Scientist: The starting design is a nanobody against a PH domain-containing protein from Microbacteriaceae.

Target: MKNTDEINEWLSELKSERKSLVTKQMVLGNTGAMGALTWVLDTKADDEAVRLKINELEVKRNESMADEMAGVGYGAMIEALKWVLRPQ

Starting nanobody: EVQLQASGGGLVQAGGSLRLSCAASGRTVSKINVAWFRQAPGKEREFVTAIRGRTGSTSYTDSVKGRFTISRDNAKNTVYLEMNSLKPEDTAVYYCATSPSTGYFAGSKEENYNYWGQGTQVTVSS

Co-folded model of the target and the binder:
Amino acid sequence: MKNTDEINEWLSELKSERKSLVTKQMVLGNTGAMGALTWVLDTKADDEAVRLKINELEVKRNESMADEMAGVGYGAMIEALKWVLRPQ
Amino acid sequence: EVQLQASGGGLVQAGGSLRLSCAASGRTVSKINVAWFRQAPGKEREFVTAIRGRTGSTSYTDSVKGRFTISRDNAKNTVYLEMNSLKPEDTAVYYCATSPSTGYFAGSKEENYNYWGQGTQVTVSS
Repeated sequence: MKNTDEINEWLSELKSERKSLVTKQMVLGNTGAMGALTWVLDTKADDEAVRLKINELEVKRNESMADEMAGVGYGAMIEALKWVLRPQ
Repeated sequence: EVQLQASGGGLVQAGGSLRLSCAASGRTVSKINVAWFRQAPGKEREFVTAIRGRTGSTSYTDSVKGRFTISRDNAKNTVYLEMNSLKPEDTAVYYCATSPSTGYFAGSKEENYNYWGQGTQVTVSS
């Protein structure tokens, strides 16, 4: 898994870029990624907890396939969590 | 601010191969989402492929799947498009582009890519 320093580096970048985002999709993606990364830090999630969260979010994304904006948010959360699972 | 420079286009016979390069400065390619788009004469610009910076996951439009490969070299800060089994229908100006958002990956929606390189011409003869 990625360490706390790597996660905080991306969180800092996500916070910094927020005011430059111009589309709803960019804002939703930014919010989704920040939310997922913050959840990992706040709960001190391990590999299993992150994998279970990805599965939960995949189900929610599939249930909301008609809602493009919900799909963007869930997709960004899932992408961020998949990145967390990658080796340092 | 990011700057992109696309290169490697040329004239090739059908069935041939080319490798395009997208050199980046101002941002590291391991942290940004980079896409290739193409525009044939008289047609709208269309999505070809993308690589997600942090995960390295890729997506491809159906017409290029199995023939094109997107990759990157972090040391050279460069994204590549390896094109094999080229067809006359692949003739276009190829552009690389990136988004200011690191948390969003639109894939095929060009409106979410706002930093664009100059294009490089690919011509595939029959």

With each chain numbered sequentially, how does it sit?

Colleague: Mostly against helices. In CDR1, R27 and K31 form salt bridges with target E13 and E9. In CDR2, R54 lies against target W10 and W83 and pairs with E13, while R52, T55 and S57 engage target E79. In CDR3, T102 hydrogen-bonds to target W10 and E17, and Y104 rests on target Q25, M26, G29 and V72. Structures and binding changes alike are computed, not measured, reflecting how a prediction model rates each mutant's interface.

Scientist: Is binding better after R54S?

Colleague: No, it's predicted to be far worse, with no reliable pose. Arginine offers both a long surface for the target's tryptophans and a positive tip for its E13. Serine supplies neither, which probably explains the loss.

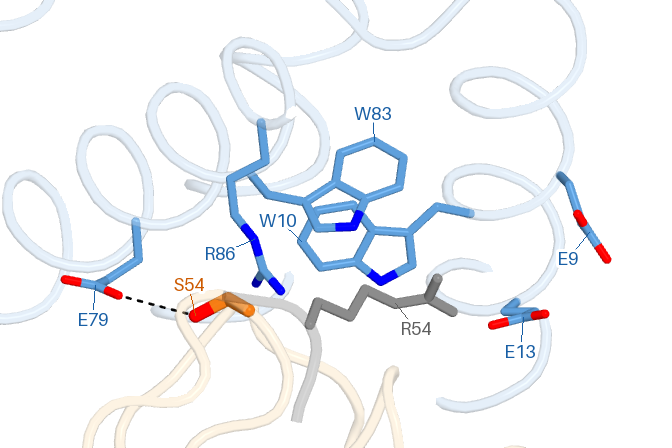
R54S near target W10, E13 and W83, with the old side chain gray, the new one orange and target residues blue. Throughout, dashed lines are the polar contacts of just the one model drawn; a bond that most other predictions lack is treated as absent in the text.

Scientist: Do Y104L and K109Y, in CDR3, make the association less stable?

Colleague: No, predicted stability is about the same. Leucine keeps target Q25 and M26 but loses G29 and V72. Y109 trades a salt bridge with target E68 for a hydrogen bond and also leans on Q25, so gains and losses may cancel. The starting design remains the current lead.

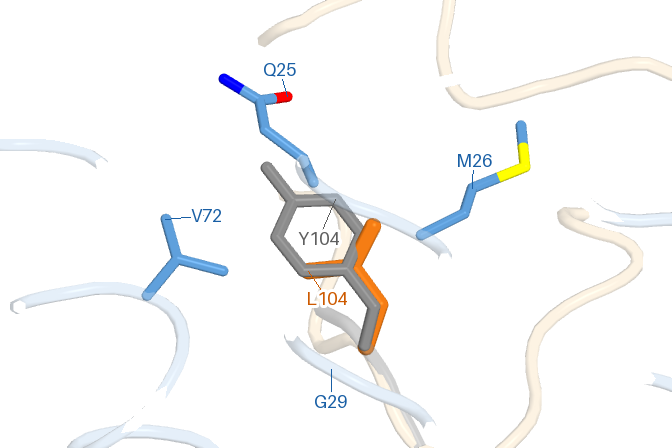
Y104L with target Q25, M26, G29 and V72.

Scientist: Does R27V with R54D do anything to binding at all?

Colleague: Yes, it greatly weakens predicted binding, leaving the placement uncertain. Both salt-bridge partners of target E13 disappear, and aspartate brings negative charge to an acidic patch. Losing R54 could suffice, judging by the serine mutant.

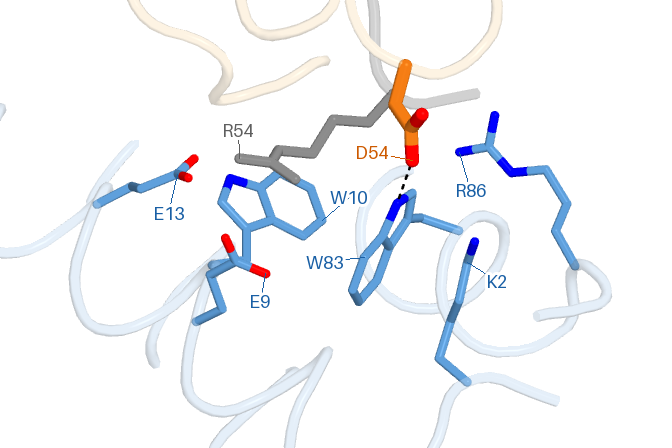
R54D with target E9, W10, E13 and W83.

Scientist: Is binding better after T55H and T102W?

Colleague: It's far worse in the prediction, and no convincing complex forms. The threonines hydrogen-bond to the target, T55 at E79 and T102 at W10 and E17. Bulky rings may not fit these close polar contacts, though either replacement could be responsible.

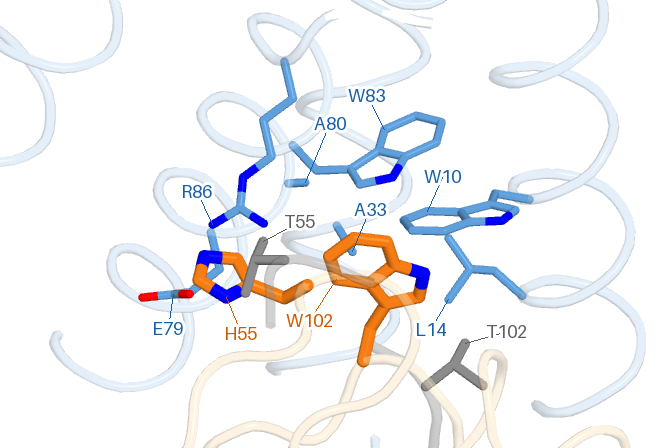
T102W and T55H with target W10, E79 and W83.

Scientist: Do G56E and N112D destabilize the association?

Colleague: No, it's predicted to become more stable. In CDR2, G56 has no steady contact, whereas glutamate lies against target R86 and forms a salt bridge. In CDR3, D112 keeps the hydrogen bond to target T23 but leaves M26. Binder R54 gains a backbone hydrogen bond with target R86, and binder R52 stops packing against target E79. The new charge pair is a plausible cause, but isn't tested alone. This mutant becomes the current lead.

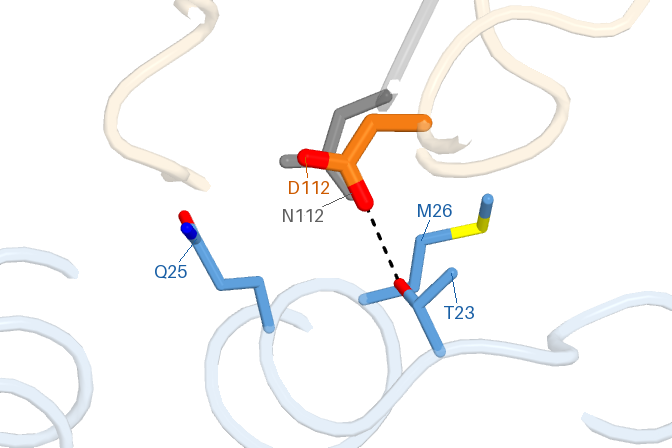
N112D with target T23, Q25 and M26.

Scientist: Does G107H do anything?

Colleague: Not really, it's predicted to be neutral. Neither residue makes steady target contact at this CDR3 position, so the lead keeps glycine.

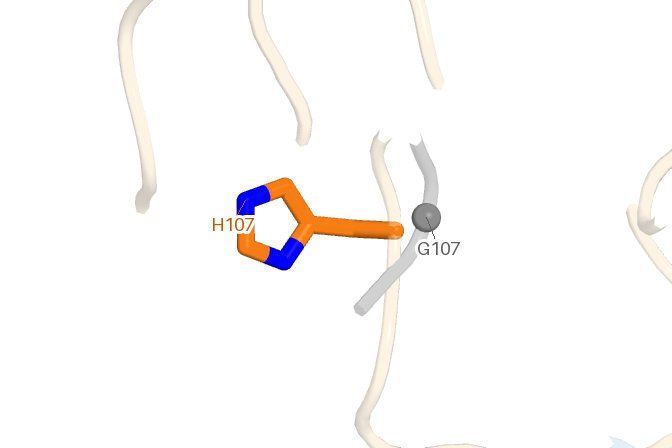
G107H, with no target residue close enough to be drawn.

Scientist: Is binding better with R54A and T102P?

Colleague: No, the prediction is far worse, without a trustworthy pose. Alanine can't cover target W10 and W83 or pair with E13. Proline lacks threonine's hydroxyl and backbone NH, so it is poorly equipped to hydrogen-bond with target E17. Either loss might be enough.

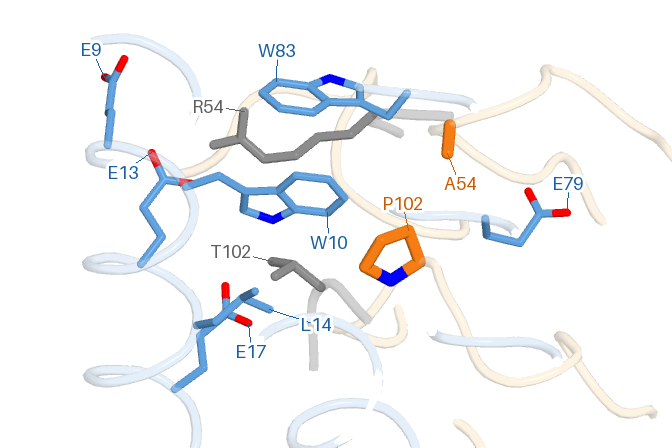
R54A and T102P with target W10, E13, E17 and W83.

Scientist: Does D112Q make the association less stable?

Colleague: No, modelled stability hardly changes. Glutamine gives up the hydrogen bond to target T23 and instead rests against T23 and M26. Binder P100 gains target S20, while binder S101 loses target M26. That hydrogen bond seems replaceable, though D112 stays.

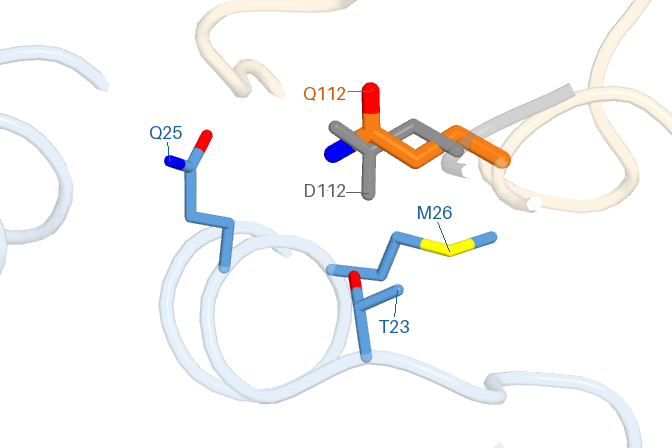
D112Q with target T23, Q25 and M26.

Scientist: Do A106S and G107H together affect binding?

Colleague: Not really, the prediction is neutral. In CDR3, A106 only grazes target Q25, and neither new residue makes steady contact. Binder E56 also stops packing against target R86, with no evident cost.

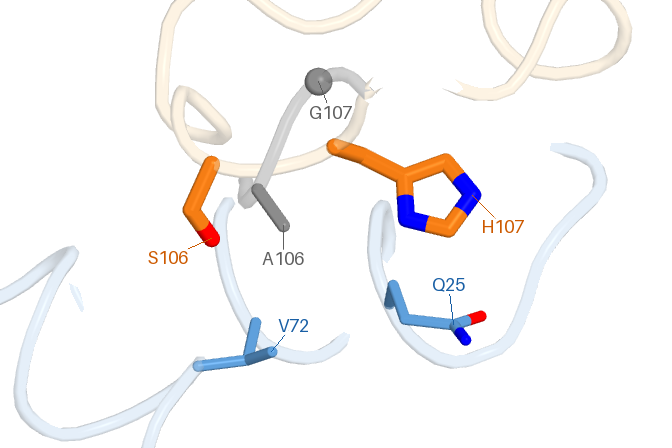
A106S and G107H with target Q25 and V72.

Scientist: Is binding better after G103Y and Y104D?

Colleague: No, it's predicted to be far worse, and the pose is unresolved. In CDR3, G103 just brushes target L14, E17 and G29, where tyrosine may lack room. In the current lead, Y104 lies across target V72, G75, A76 and E79. Aspartate would remove that broad contact and put like charge near E79.

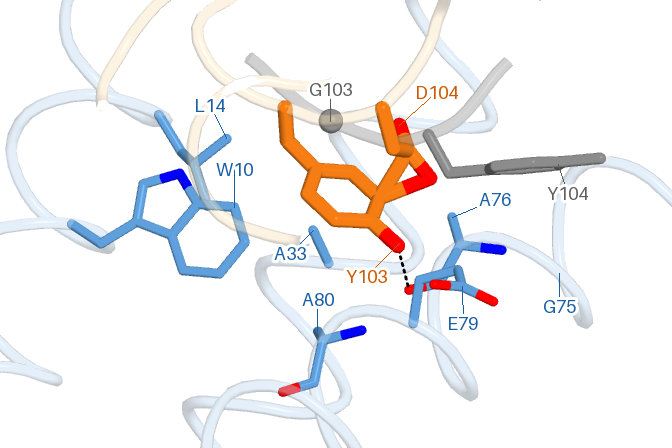
G103Y and Y104D with target W10, L14, A76 and E79.

Scientist: Do S99L and P100I, in CDR3, loosen the association?

Colleague: No, computed stability is about the same. Leucine settles on target M26, which serine hardly reaches. But isoleucine only skims target E17, S20 and L21, where proline sits against L21 and M26. Binder F105 also picks up target E79. Contact seems to be redistributed with little net gain.

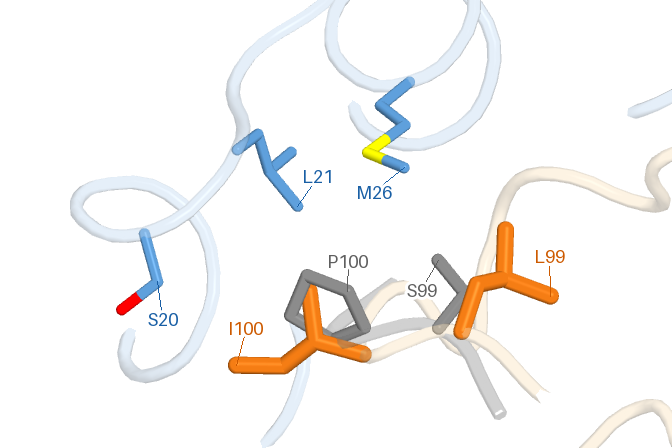
P100I and S99L with target S20, L21 and M26.

Scientist: Does T55M with T102L change binding at all?

Colleague: Yes, it weakens it in the prediction. M55 lies against target E79 and W83 and keeps the backbone hydrogen bond with R86. L102 contacts target E13 and E17, with backbone hydrogen bonds to W10 and E17. But both threonines' side-chain hydrogen bonds vanish, as does binder S57's to target E79. Greasy contact apparently doesn't make up for them.

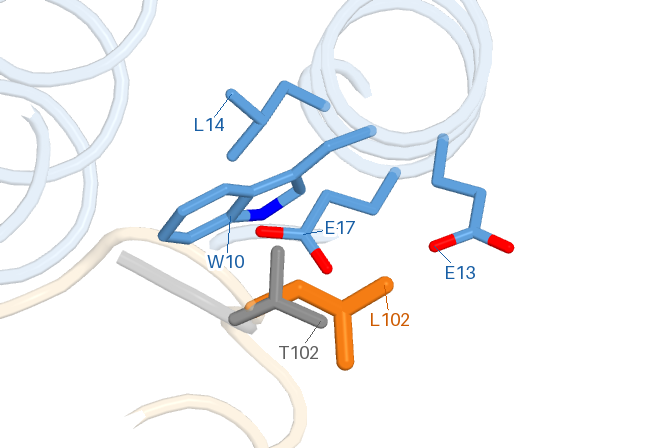
T102L with target W10, E13, L14 and E17.

Scientist: Is binding better after E111R?

Colleague: No, it's predicted to be worse. This CDR3 glutamate rests on target T23, while arginine only brushes Q25. Binder S101 loses target M26, although binder Y104 gains target G29. The loop may seat less well, but the contacts don't show whether charge matters.

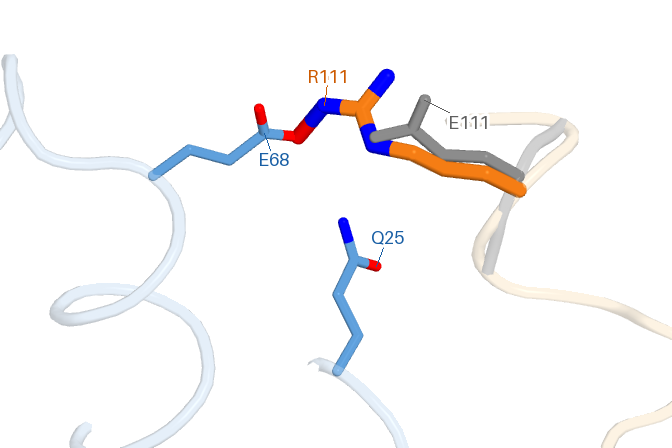
E111R with target Q25 and E68, the old binder laid onto the new pose.

Scientist: Does S99M make the association less stable?

Colleague: No, it's expected to stay about as stable. Serine's faint contact with target M26 goes, and methionine finds no steady partner. Binder R54 gains a salt bridge with target E9, without a net benefit.

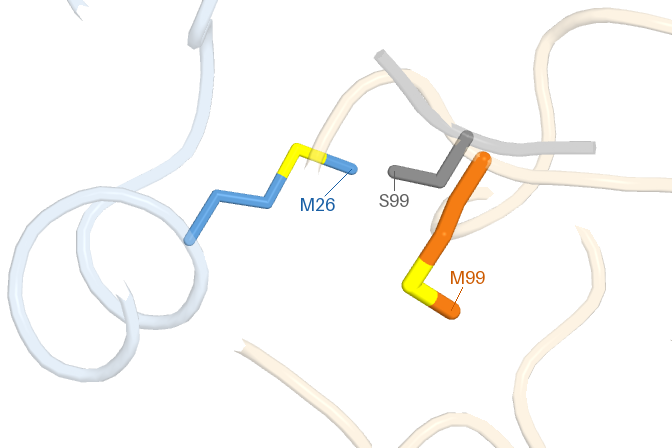
S99M with target M26.

Scientist: Do S99D and Y104R have any effect?

Colleague: Yes, predicted binding weakens sharply, and no dependable pose emerges. Binder position 99 hardly meets the target and tolerates other replacements, so I suspect the loss of Y104's ring against target V72, G75 and A76. Still, aspartate isn't tested separately.

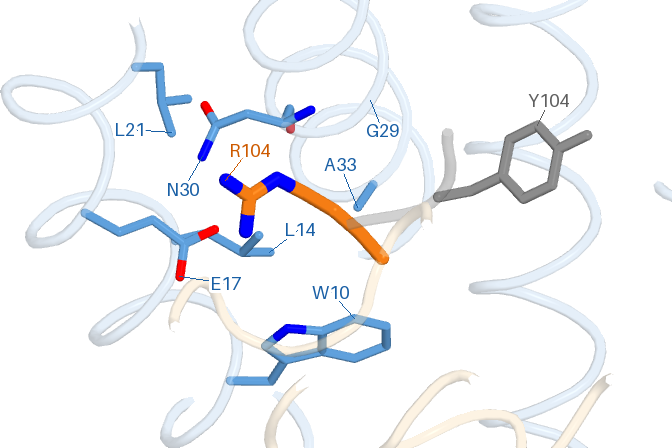
Y104R with target W10, L14, E17 and G29, the variant laid onto the earlier design's pose.

Scientist: Is binding better with S101A and Y104K?

Colleague: No, it's modelled as worse. Serine's packing on target M26 gives way to alanine's glancing contacts with E17, L21 and M26. Lysine keeps target A76 and E79, loses V72 and G75, and comes close to the target's positively charged R61. Repulsion and reduced coverage may both contribute.

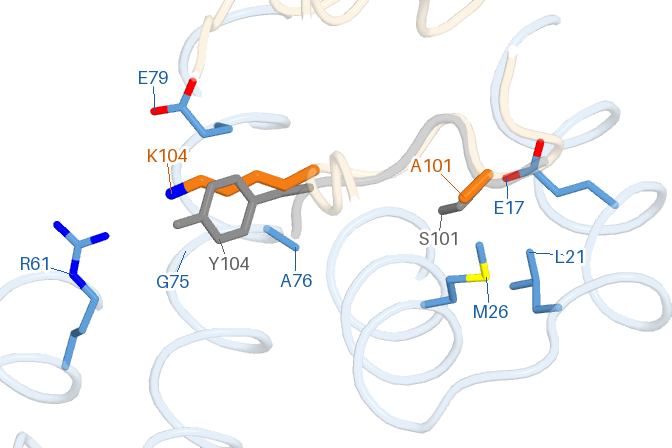
Y104K and S101A with target M26, R61, A76 and E79.

Scientist: Do Y104W and A106P make the association less stable?

Colleague: No, predicted stability rises. Tryptophan covers the same target residues as tyrosine, V72, G75, A76 and E79, where the small glycine and alanine leave space for a broad ring. Proline turns alanine's slight touch of target Q25 into packing on Q25 and V72, and may stiffen the loop. Binder S57 loses its hydrogen bond to target E79. The pair shares the credit, and both join the current lead.

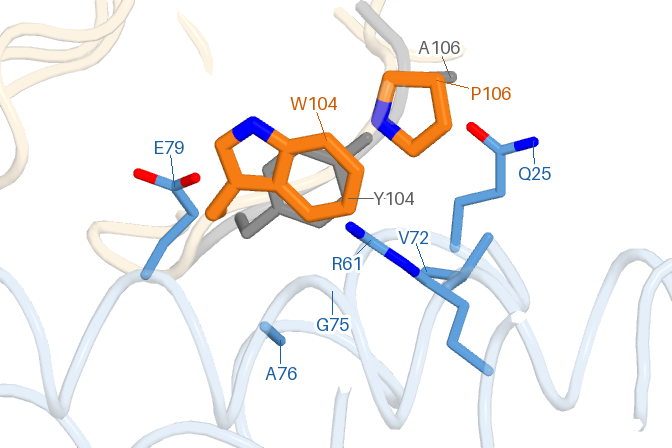
Y104W and A106P with target Q25, V72, G75, A76 and E79.

Scientist: Does G103I with P106F do anything to binding?

Colleague: Yes, it's predicted to weaken it greatly. Isoleucine presses against target W10, G29, A33 and A76, in a spot that glycine only lightly touches. Phenylalanine loses proline's hold on target Q25 and V72. Binder T55, S101 and W104 also lose packing on target E79, M26 and G75, respectively. Added bulk may be prying the interface apart.

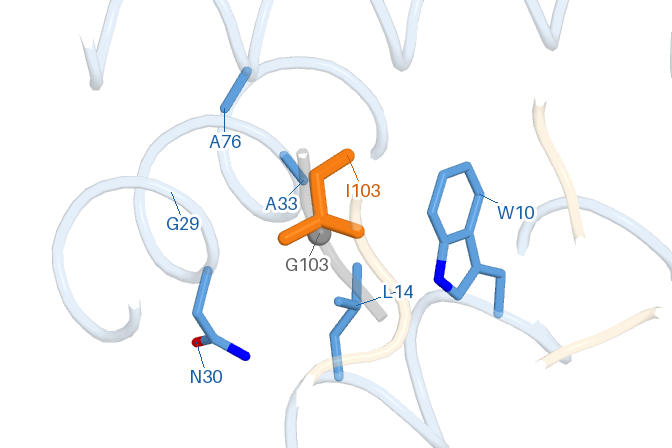
G103I with target W10, G29, A33 and A76.

Scientist: Is binding better after P100V?

Colleague: Better, yes, as predicted. Valine sits against target S20 instead of L21 and M26. Binder S101 gains a hydrogen bond to the backbone of target M26, and binder R54 a salt bridge with target E9. Removing proline may let CDR3 settle, but isoleucine here, alongside S99L, brings no gain, so valine's smaller size may matter too. This becomes the current lead.

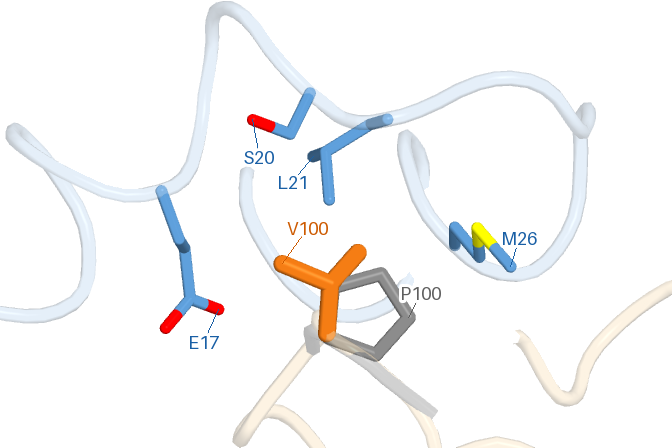
P100V with target E17, S20, L21 and M26.

Scientist: Which design is best overall?

Colleague: That one, carrying G56E, P100V, Y104W, A106P and N112D. It's predicted to bind far better than the start, with a confidently modelled interface.

Final nanobody: EVQLQASGGGLVQAGGSLRLSCAASGRTVSKINVAWFRQAPGKEREFVTAIRGRTESTSYTDSVKGRFTISRDNAKNTVYLEMNSLKPEDTAVYYCATSVSTGWFPGSKEEDYNYWGQGTQVTVSS

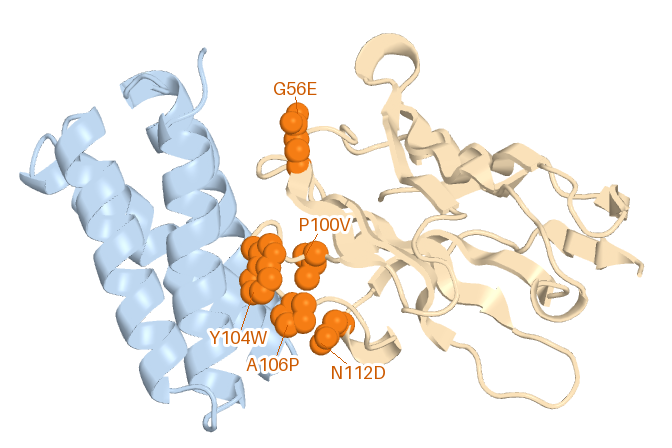
The whole final complex, with the target pale blue, the binder pale orange and side chains that differ from the start as orange spheres.

Scientist: What does this target want from a binder?

Colleague: The predictions favor positive residues facing its E9 and E13: binder K31 and R54, with the arginine also covering target W10 and W83. An acidic binder E56 suits target R86. Threonines suit binder positions 55, against target E79, and 102, hydrogen-bonding to target W10 and E17.

In CDR3, they favor a broad aromatic at 104 over target G75, A76 and E79, together with proline at 106 against target Q25 and V72. Binder V100, S101 and E111 meet target S20, M26 and T23, respectively. Binder positions 99, 107 and 112 look more forgiving.

They argue against shortening the binder's R54 or reversing E111's charge. On the less direct evidence of paired replacements, they also disfavor bulk at G103, charge at 104, and trading the threonines for large side chains.